# Design review: an antibody Fv against a bacterial XRE family transcriptional regulator

The binder covers a mostly helical surface of a bacterial XRE family transcriptional regulator, where an exposed leucine and isoleucine lie among lysines and other polar residues. All structures and changes in binding described here are computed, not measured.

Target sequence: MKLYGYRGKSNISGLRIRQARVKRKFSQEDLAKKLQLIGLDITQKTISNIENGNRIVPDYELQFYAKVLQVGILWLLGMTDDKS

Starting design: VH: QVQLQQSGADLVRPGASVKLSCTASGFIITGDWMHWVKQRPEQGLEWIGRINVKKGEIKYAPKFQDKATLTADTSSNTAYLQLSSLTSEDTAVYYCGRNQALDSWGQGTTLTVSS VL: DIVMTQSQKLMSTSVGDRVSITCKASQIVSTDIAWYQQKPGQSPKPLIYLADILYTGVPDRFTGSGSGTDFTLTINNVQSDDLADYFCLQVNMDPYTFGAGTKLELK

The two are predicted to dock like this:
Amino acid sequence: MKLYGYRGKSNISGLRIRQARVKRKFSQEDLAKKLQLIGLDITQKTISNIENGNRIVPDYELQFYAKVLQVGILWLLGMTDDKS
Amino acid sequence: QVQLQQSGADLVRPGASVKLSCTASGFIITGDWMHWVKQRPEQGLEWIGRINVKKGEIKYAPKFQDKATLTADTSSNTAYLQLSSLTSEDTAVYYCGRNQALDSWGQGTTLTVSS
Amino acid sequence: DIVMTQSQKLMSTSVGDRVSITCKASQIVSTDIAWYQQKPGQSPKPLIYLADILYTGVPDRFTGSGSGTDFTLTINNVQSDDLADYFCLQVNMDPYTFGAGTKLELK
């Protein structure tokens, strides 16, 4: 269920999550496993939905993506071109 | 803050069983993997297994499958390691650890098996 | 089982040096490696997870690198407080397996 929309998407970070994942040569399944190892219980299917803009990304999830993908939260949000 | 408090040192006879405890504070064990690790001076660190109460899953290293039993009590926020049919090979320090890449360790419990 | 090999059991160093401790997996483990520091009579202290992510509160003179089978823990500007045993751990597949450790001591 989509409770919020922003320019036709359920999130703004999904595109950069995909970009960072591909650059690190992780499959969506790899990313899901690494997130689970650090305490975010999330599936490959959910990552696919996030990356396609079809699932809301709560603010507390952003720190996990940033850590595993080694990028800054502001970069994930598109607020800077500086990945750090 | 996350803390894992383990039960005190124990001296037991060969052939007996022992149950070591690991009580968590600063988080609830139900939603995490709790691990157990054995350390001996000459043999180093050996992973025993892990338990996740929410998922209902327990995994053992093969060499500990017939030696160790992992349980947990969610009401006391405590994980347990039971060791059966004790021998001198079971003399070691035993650690519990939290599943975020074993990001928190208990202080260790020294078990001595002596006749 | 995946064997984690730390080829150097003992490394001698001086305060201020740069030291690299290596860990080699017998099979590909992606980046699913953690590093720990242990001092006598103490439990292991986590340093690094997922090969290169620093655990909160660990000084940034510790760094991790590697992927696949070859991993390195680097300590820049070694301090006397860094003299300890260092272990790697693979968490890629069960059973989880530790390296045998590398002791870092003063020359």

Numbering is sequential along each chain. Binder residues are marked VH or VL, and unmarked residues belong to the target. Each step edits the template, the best design so far.

## Step 1: VL L to M at position 50 and D to V at position 52

In CDR-L2, VL L50 rests against target K34 and V68, while VL D52 forms a salt bridge with R24 and a hydrogen bond with Q70. For this variant, predicted affinity declines sharply. No reliable binding mode emerges. Valine cannot keep those polar bonds, but methionine may also fit poorly.

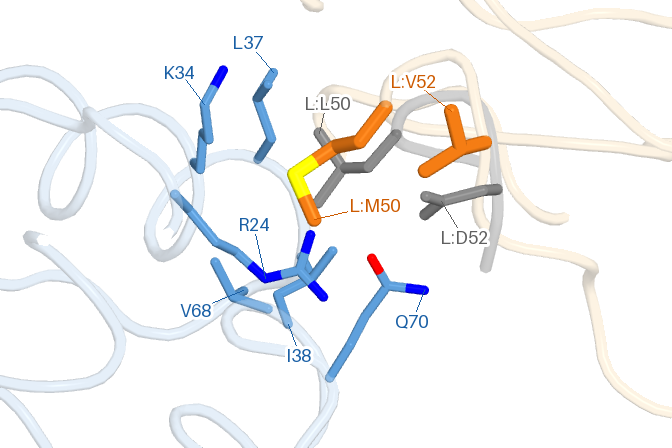
VL L to M at position 50 and D to V at position 52 near target R24, K34, V68 and Q70, with old side chains gray, new ones orange and target residues blue. These views use one predicted model apiece and draw its polar contacts as dashes; the text goes by what most predictions agree on, which may be fewer bonds.

## Step 2: VL T to P at position 31, D to V at position 32 and N to E at position 92

In CDR-L1, VL T31 hydrogen-bonds to target K34, and VL D32 pairs with K33 and K34. In CDR-L3, VL N92 makes a backbone hydrogen bond to K33. The binder bearing these edits is predicted to fall far short of the template. Its placement is uncertain, plausibly because proline and valine remove polar partners of the lysines.

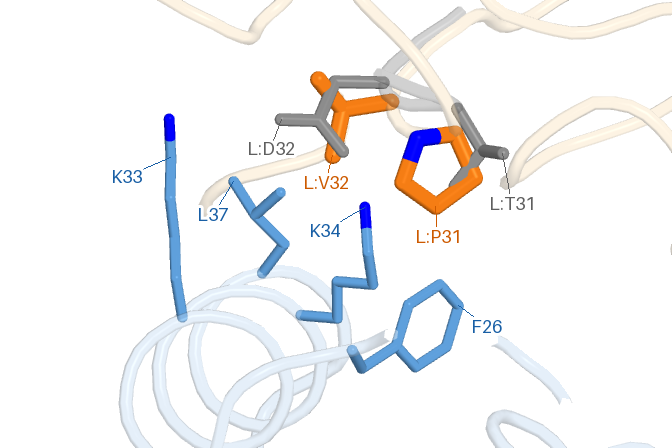
VL T to P at position 31 and D to V at position 32, overlaid on the template pose beside target K33 and K34.

## Step 3: VL V to L at position 91 and N to Y at position 92

VL V91 touches target L37, and VL N92 bonds through its backbone to K33. With leucine and tyrosine in place, the modelled binder engages the target better than the template does.

VL L91 keeps the L37 contact and adds a backbone hydrogen bond to K33, while VL Y92 retains the existing one. The extra bond may explain the gain, though neither edit is tested alone. Both are carried forward.

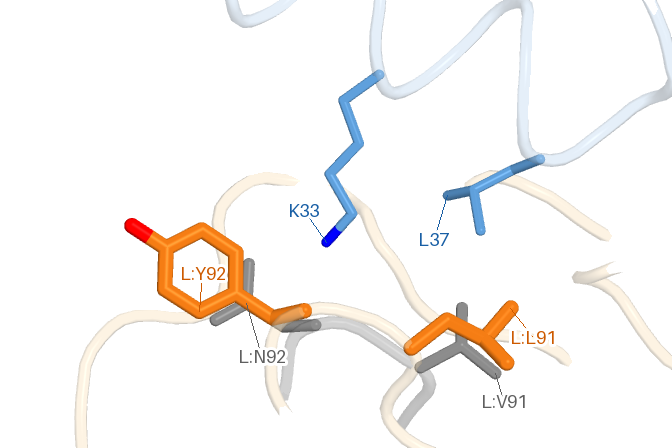
VL V to L at position 91 and N to Y at position 92, with target K33 and L37.

## Step 4: VH A to F at position 101

VH A101, in CDR-H3, shares a backbone-to-backbone hydrogen bond with target L37. Phenylalanine here is predicted to be highly unfavorable. The complex has no dependable geometry, perhaps because a rigid ring cannot fit so close to the target's backbone.

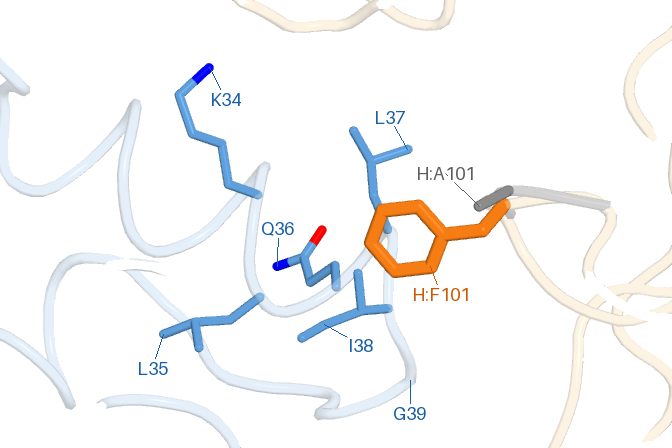
VH A to F at position 101, overlaid on the template pose near target L37 and I38.

## Step 5: VL S to T at position 30, L to I at position 50 and L to W at position 91

VL S30 hydrogen-bonds to target K34, VL L50 lies against K34 and I38, and VL L91 contacts K33 and L37. Owing to these edits, the modelled complex weakens greatly. Its contacts are unresolved, but tryptophan's bulk or the new branching near K34 could cause crowding.

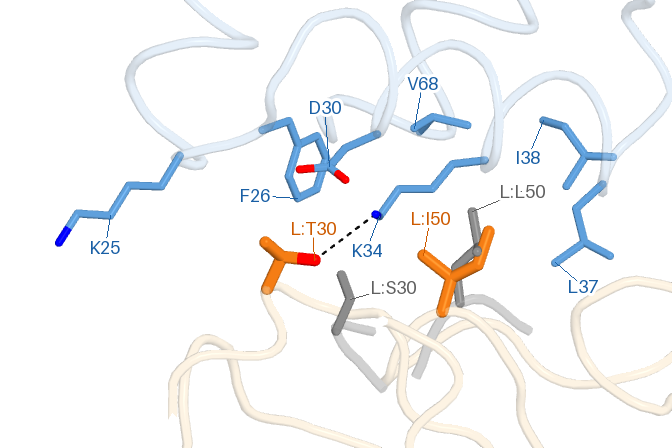
VL S to T at position 30 and L to I at position 50, around target K34 and I38.

## Step 6: VH N to K at position 99, VL D to L at position 52 and VL Y to F at position 92

VH N99 grazes target L37, VL D52 hydrogen-bonds to Q70, and the VL Y92 backbone bonds to K33. For this variant, predicted affinity holds roughly steady.

VH K99 finds no lasting contact, VL L52 leans on Q70, and VL L50 gains contact with L37. VL F92 keeps the backbone bond, which needs no hydroxyl. New packing may offset the lost hydrogen bond to Q70. The template stays.

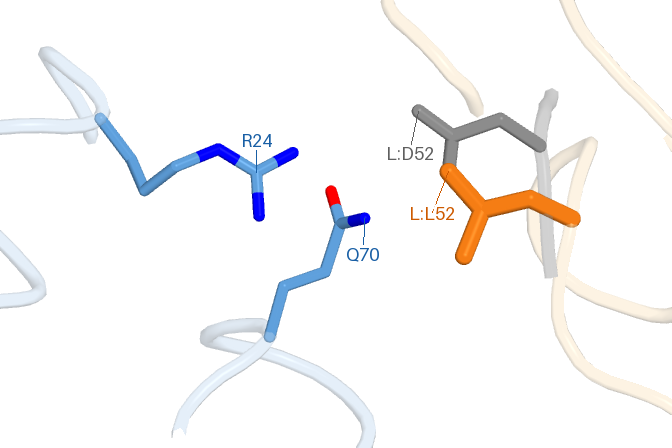
VL D to L at position 52, with target R24 and Q70.

## Step 7: VL I to L at position 53 and Y to W at position 96

VL I53 sits against target K67, and VL Y96 brushes L37. The binder bearing both edits is predicted to underperform the template. The new residues make the same contacts as the old, leaving the decline unexplained.

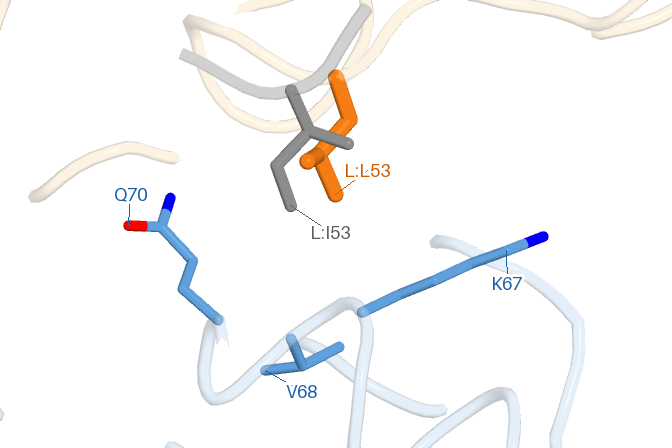
VL I to L at position 53, with target K67, V68 and Q70.

## Step 8: VL D to L at position 32

VL D32 forms salt bridges with target K33 and K34 and touches L37. With leucine in place, predicted engagement is far worse than the template's. No convincing arrangement is found. This single edit suggests that a hydrophobic side chain cannot replace the charge facing the lysines, even with L37 nearby.

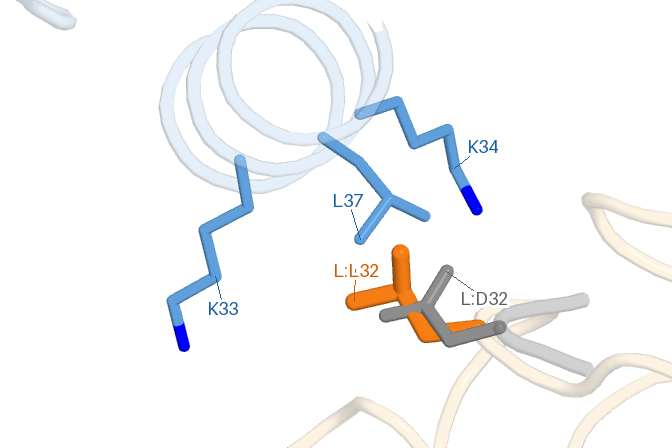
VL D to L at position 32, with target K33, K34 and L37.

## Step 9: VL D to E at position 32, I to E at position 53 and Y to E at position 92

All three residues meet target lysines: VL D32 at K33 and K34, VL I53 at K67, and VL Y92 at K33. The glutamates are computed to be strongly unfavorable. The binder has no settled position, so complementary charge alone seems insufficient. Side-chain length and packing probably matter too.

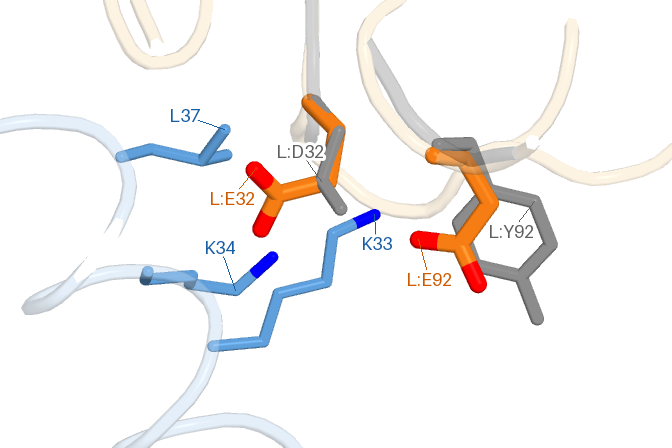
VL D to E at position 32 and Y to E at position 92, overlaid on the template pose near target K33 and K34.

## Step 10: VH A to I at position 101, VL T to Y at position 31 and VL Y to D at position 92

VH A101 and VL Y92 make backbone hydrogen bonds to target L37 and K33 respectively, and VL T31 bonds to K34. Owing to these edits, the predicted complex weakens severely. It yields no trustworthy contacts. Isoleucine's branching near the backbone or a ring beside K34 might interfere, but the effects cannot be separated.

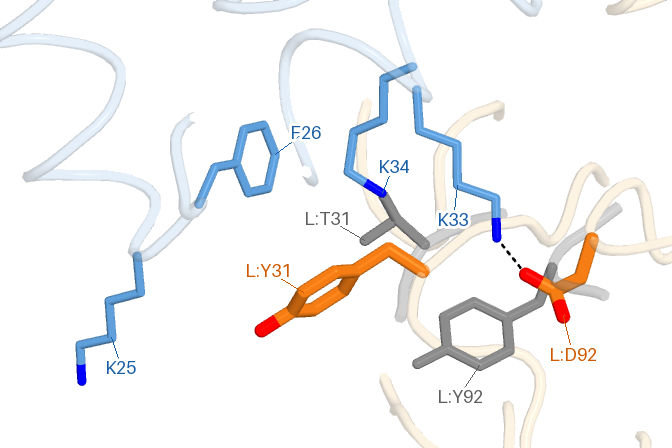
VL T to Y at position 31 and Y to D at position 92, with target K33 and K34.

## Step 11: VL D to Y at position 32

VL D32 pairs with target K33 and K34 alongside L37. For the tyrosine variant, computed affinity drops steeply. The binder cannot be placed reliably. As with leucine, losing the compact, charged side chain is the likely cause.

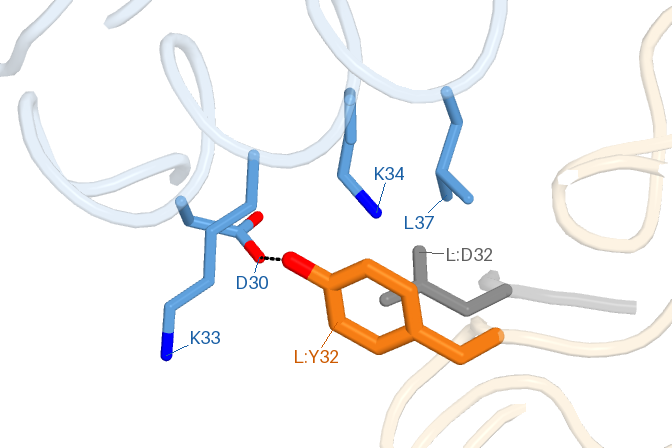
VL D to Y at position 32, with target D30, K33, K34 and L37.

## Step 12: VL L to Y at position 91

VL L91 presses against target L37 and bonds through its backbone to K33. The binder bearing tyrosine is expected to perform far below the template. No clear binding mode remains. Together with the tryptophan in step 5, this suggests a space that accepts aliphatic side chains but not aromatic rings.

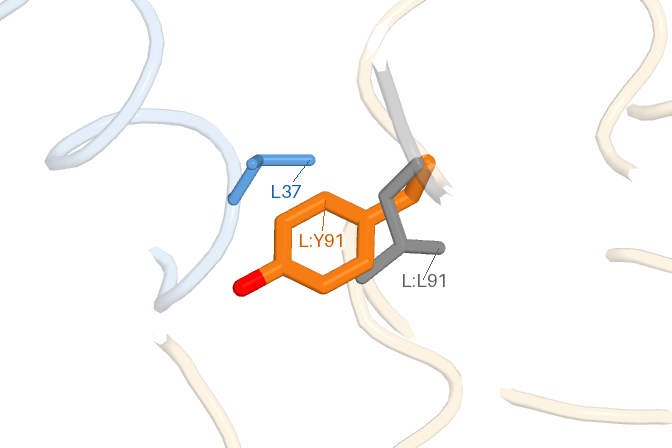
VL L to Y at position 91, overlaid on the template pose beside target L37.

## Step 13: VH Q to W at position 100, VL L to D at position 50 and VL M to E at position 93

VH Q100 contacts target L37, VL L50 covers K34 and I38, and VL M93 skims K33. With these edits in place, modelled engagement is much poorer than the template's. The interface is undefined. Burying a charge beside I38 could be costly, as could fitting tryptophan against L37.

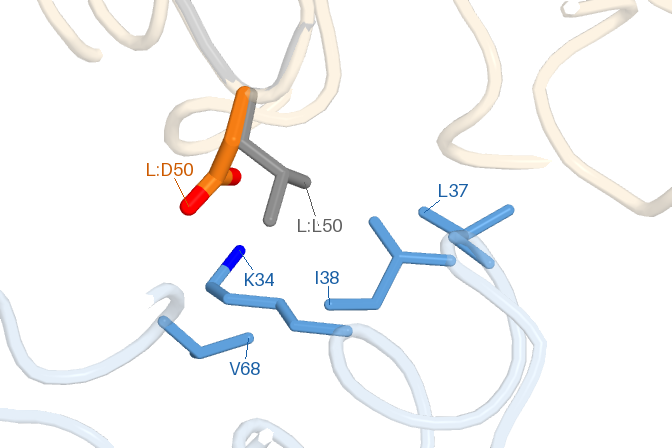
VL L to D at position 50, overlaid on the template pose near target K34 and I38.

## Step 14: VH A to L at position 101

VH A101 meets target L37 through a hydrogen bond between backbones. Leucine here is predicted to be highly favorable.

VH L101 nestles against both L37 and I38. Elsewhere, VL D32 loses its salt bridge to K33 and VL L50 its contact with I38, but the added hydrophobic burial apparently outweighs this. Leucine is more flexible than phenylalanine and branches farther out than isoleucine, which may let it fit. The edit joins the template.

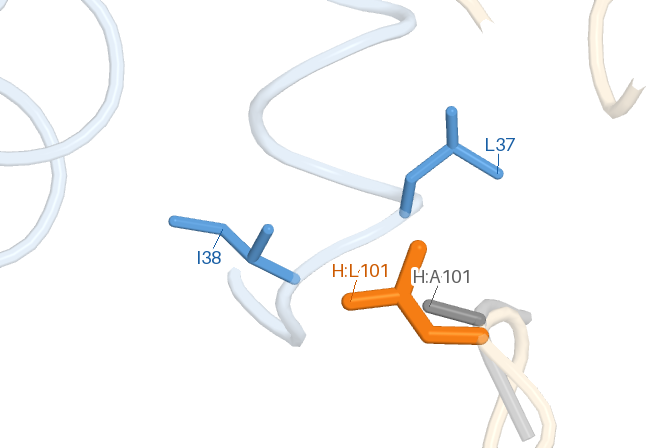
VH A to L at position 101, with target L37 and I38.

## Step 15: VL I to L at position 53 and L to R at position 54

VL I53 touches target K67, while VL L54 has no persistent target contact. After these edits, the modelled complex stays about as strong as before. VL L53 shifts to Q70 and VL R54 finds no steady partner, suggesting an even trade of contacts. Neither edit is kept.

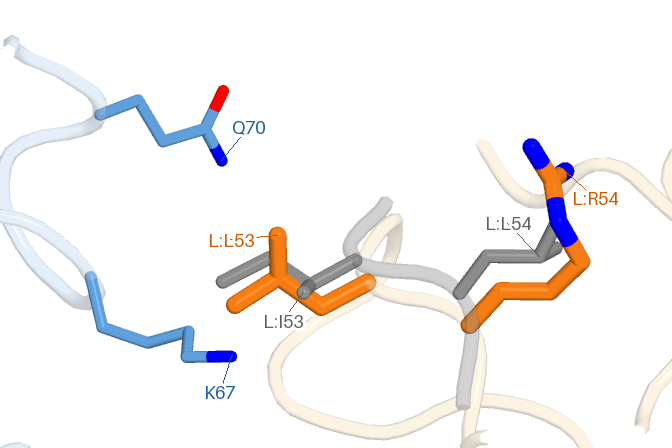
VL I to L at position 53 and L to R at position 54, with target K67 and Q70.

## Step 16: VL I to L at position 53, Y to F at position 55 and M to S at position 93

VL I53 rests on target K67, VL Y55 has no stable target contact, and VL M93 just reaches K33. For this variant, predicted affinity improves.

VL L53 now spans K67 and Q70, while VL F55 and VL S93 add no contacts. The broader packing may help, but the same leucine brings no gain in steps 7 and 15, so credit belongs to the combination. All three edits are kept.

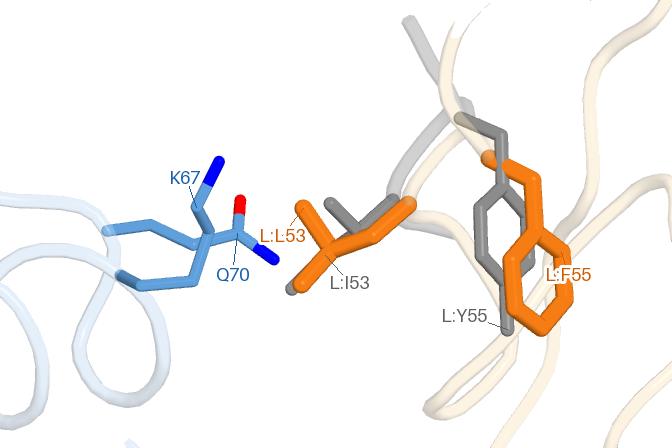
VL I to L at position 53 and Y to F at position 55, with target K67 and Q70.

## The final design and what the target wants

The design from step 16 is the best overall, combining the edits of steps 3, 14 and 16. Its interface is confidently modelled, and its predicted binding is far better than at the start.

Final design: VH: QVQLQQSGADLVRPGASVKLSCTASGFIITGDWMHWVKQRPEQGLEWIGRINVKKGEIKYAPKFQDKATLTADTSSNTAYLQLSSLTSEDTAVYYCGRNQLLDSWGQGTTLTVSS VL: DIVMTQSQKLMSTSVGDRVSITCKASQIVSTDIAWYQQKPGQSPKPLIYLADLLFTGVPDRFTGSGSGTDFTLTINNVQSDDLADYFCLQLYSDPYTFGAGTKLELK

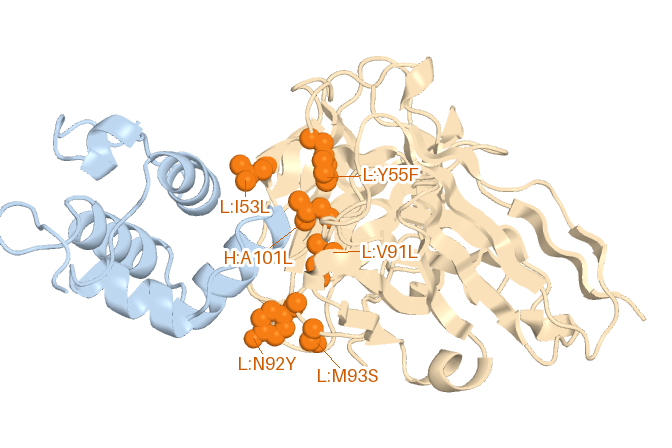
The final complex, with the target pale blue, the binder pale orange and side chains that differ from the start as orange spheres.

The predictions favor aliphatic packing around target L37 and I38. Leucine at VH 101 is the clearest gain, and leucine at VL 91 also suits this patch, flanked by VH Q100 and VL Y49. At target K34 they favor keeping small polar partners, VL S30, VL T31 and especially VL D32, with VL L50 packed alongside. VH K55 retains a salt bridge to target D41, though its contribution is untested.

The edges look more tolerant. VL 92 bonds through its backbone and accepts tyrosine or phenylalanine, while VL 52 and VL 53 can take leucine in some combinations.

The predictions argue against aromatic rings at VH 101 or VL 91, and against replacing VL D32. Every variant that replaces VL L50 or introduces an acidic residue also has much weaker predicted binding, although those edits always come with others.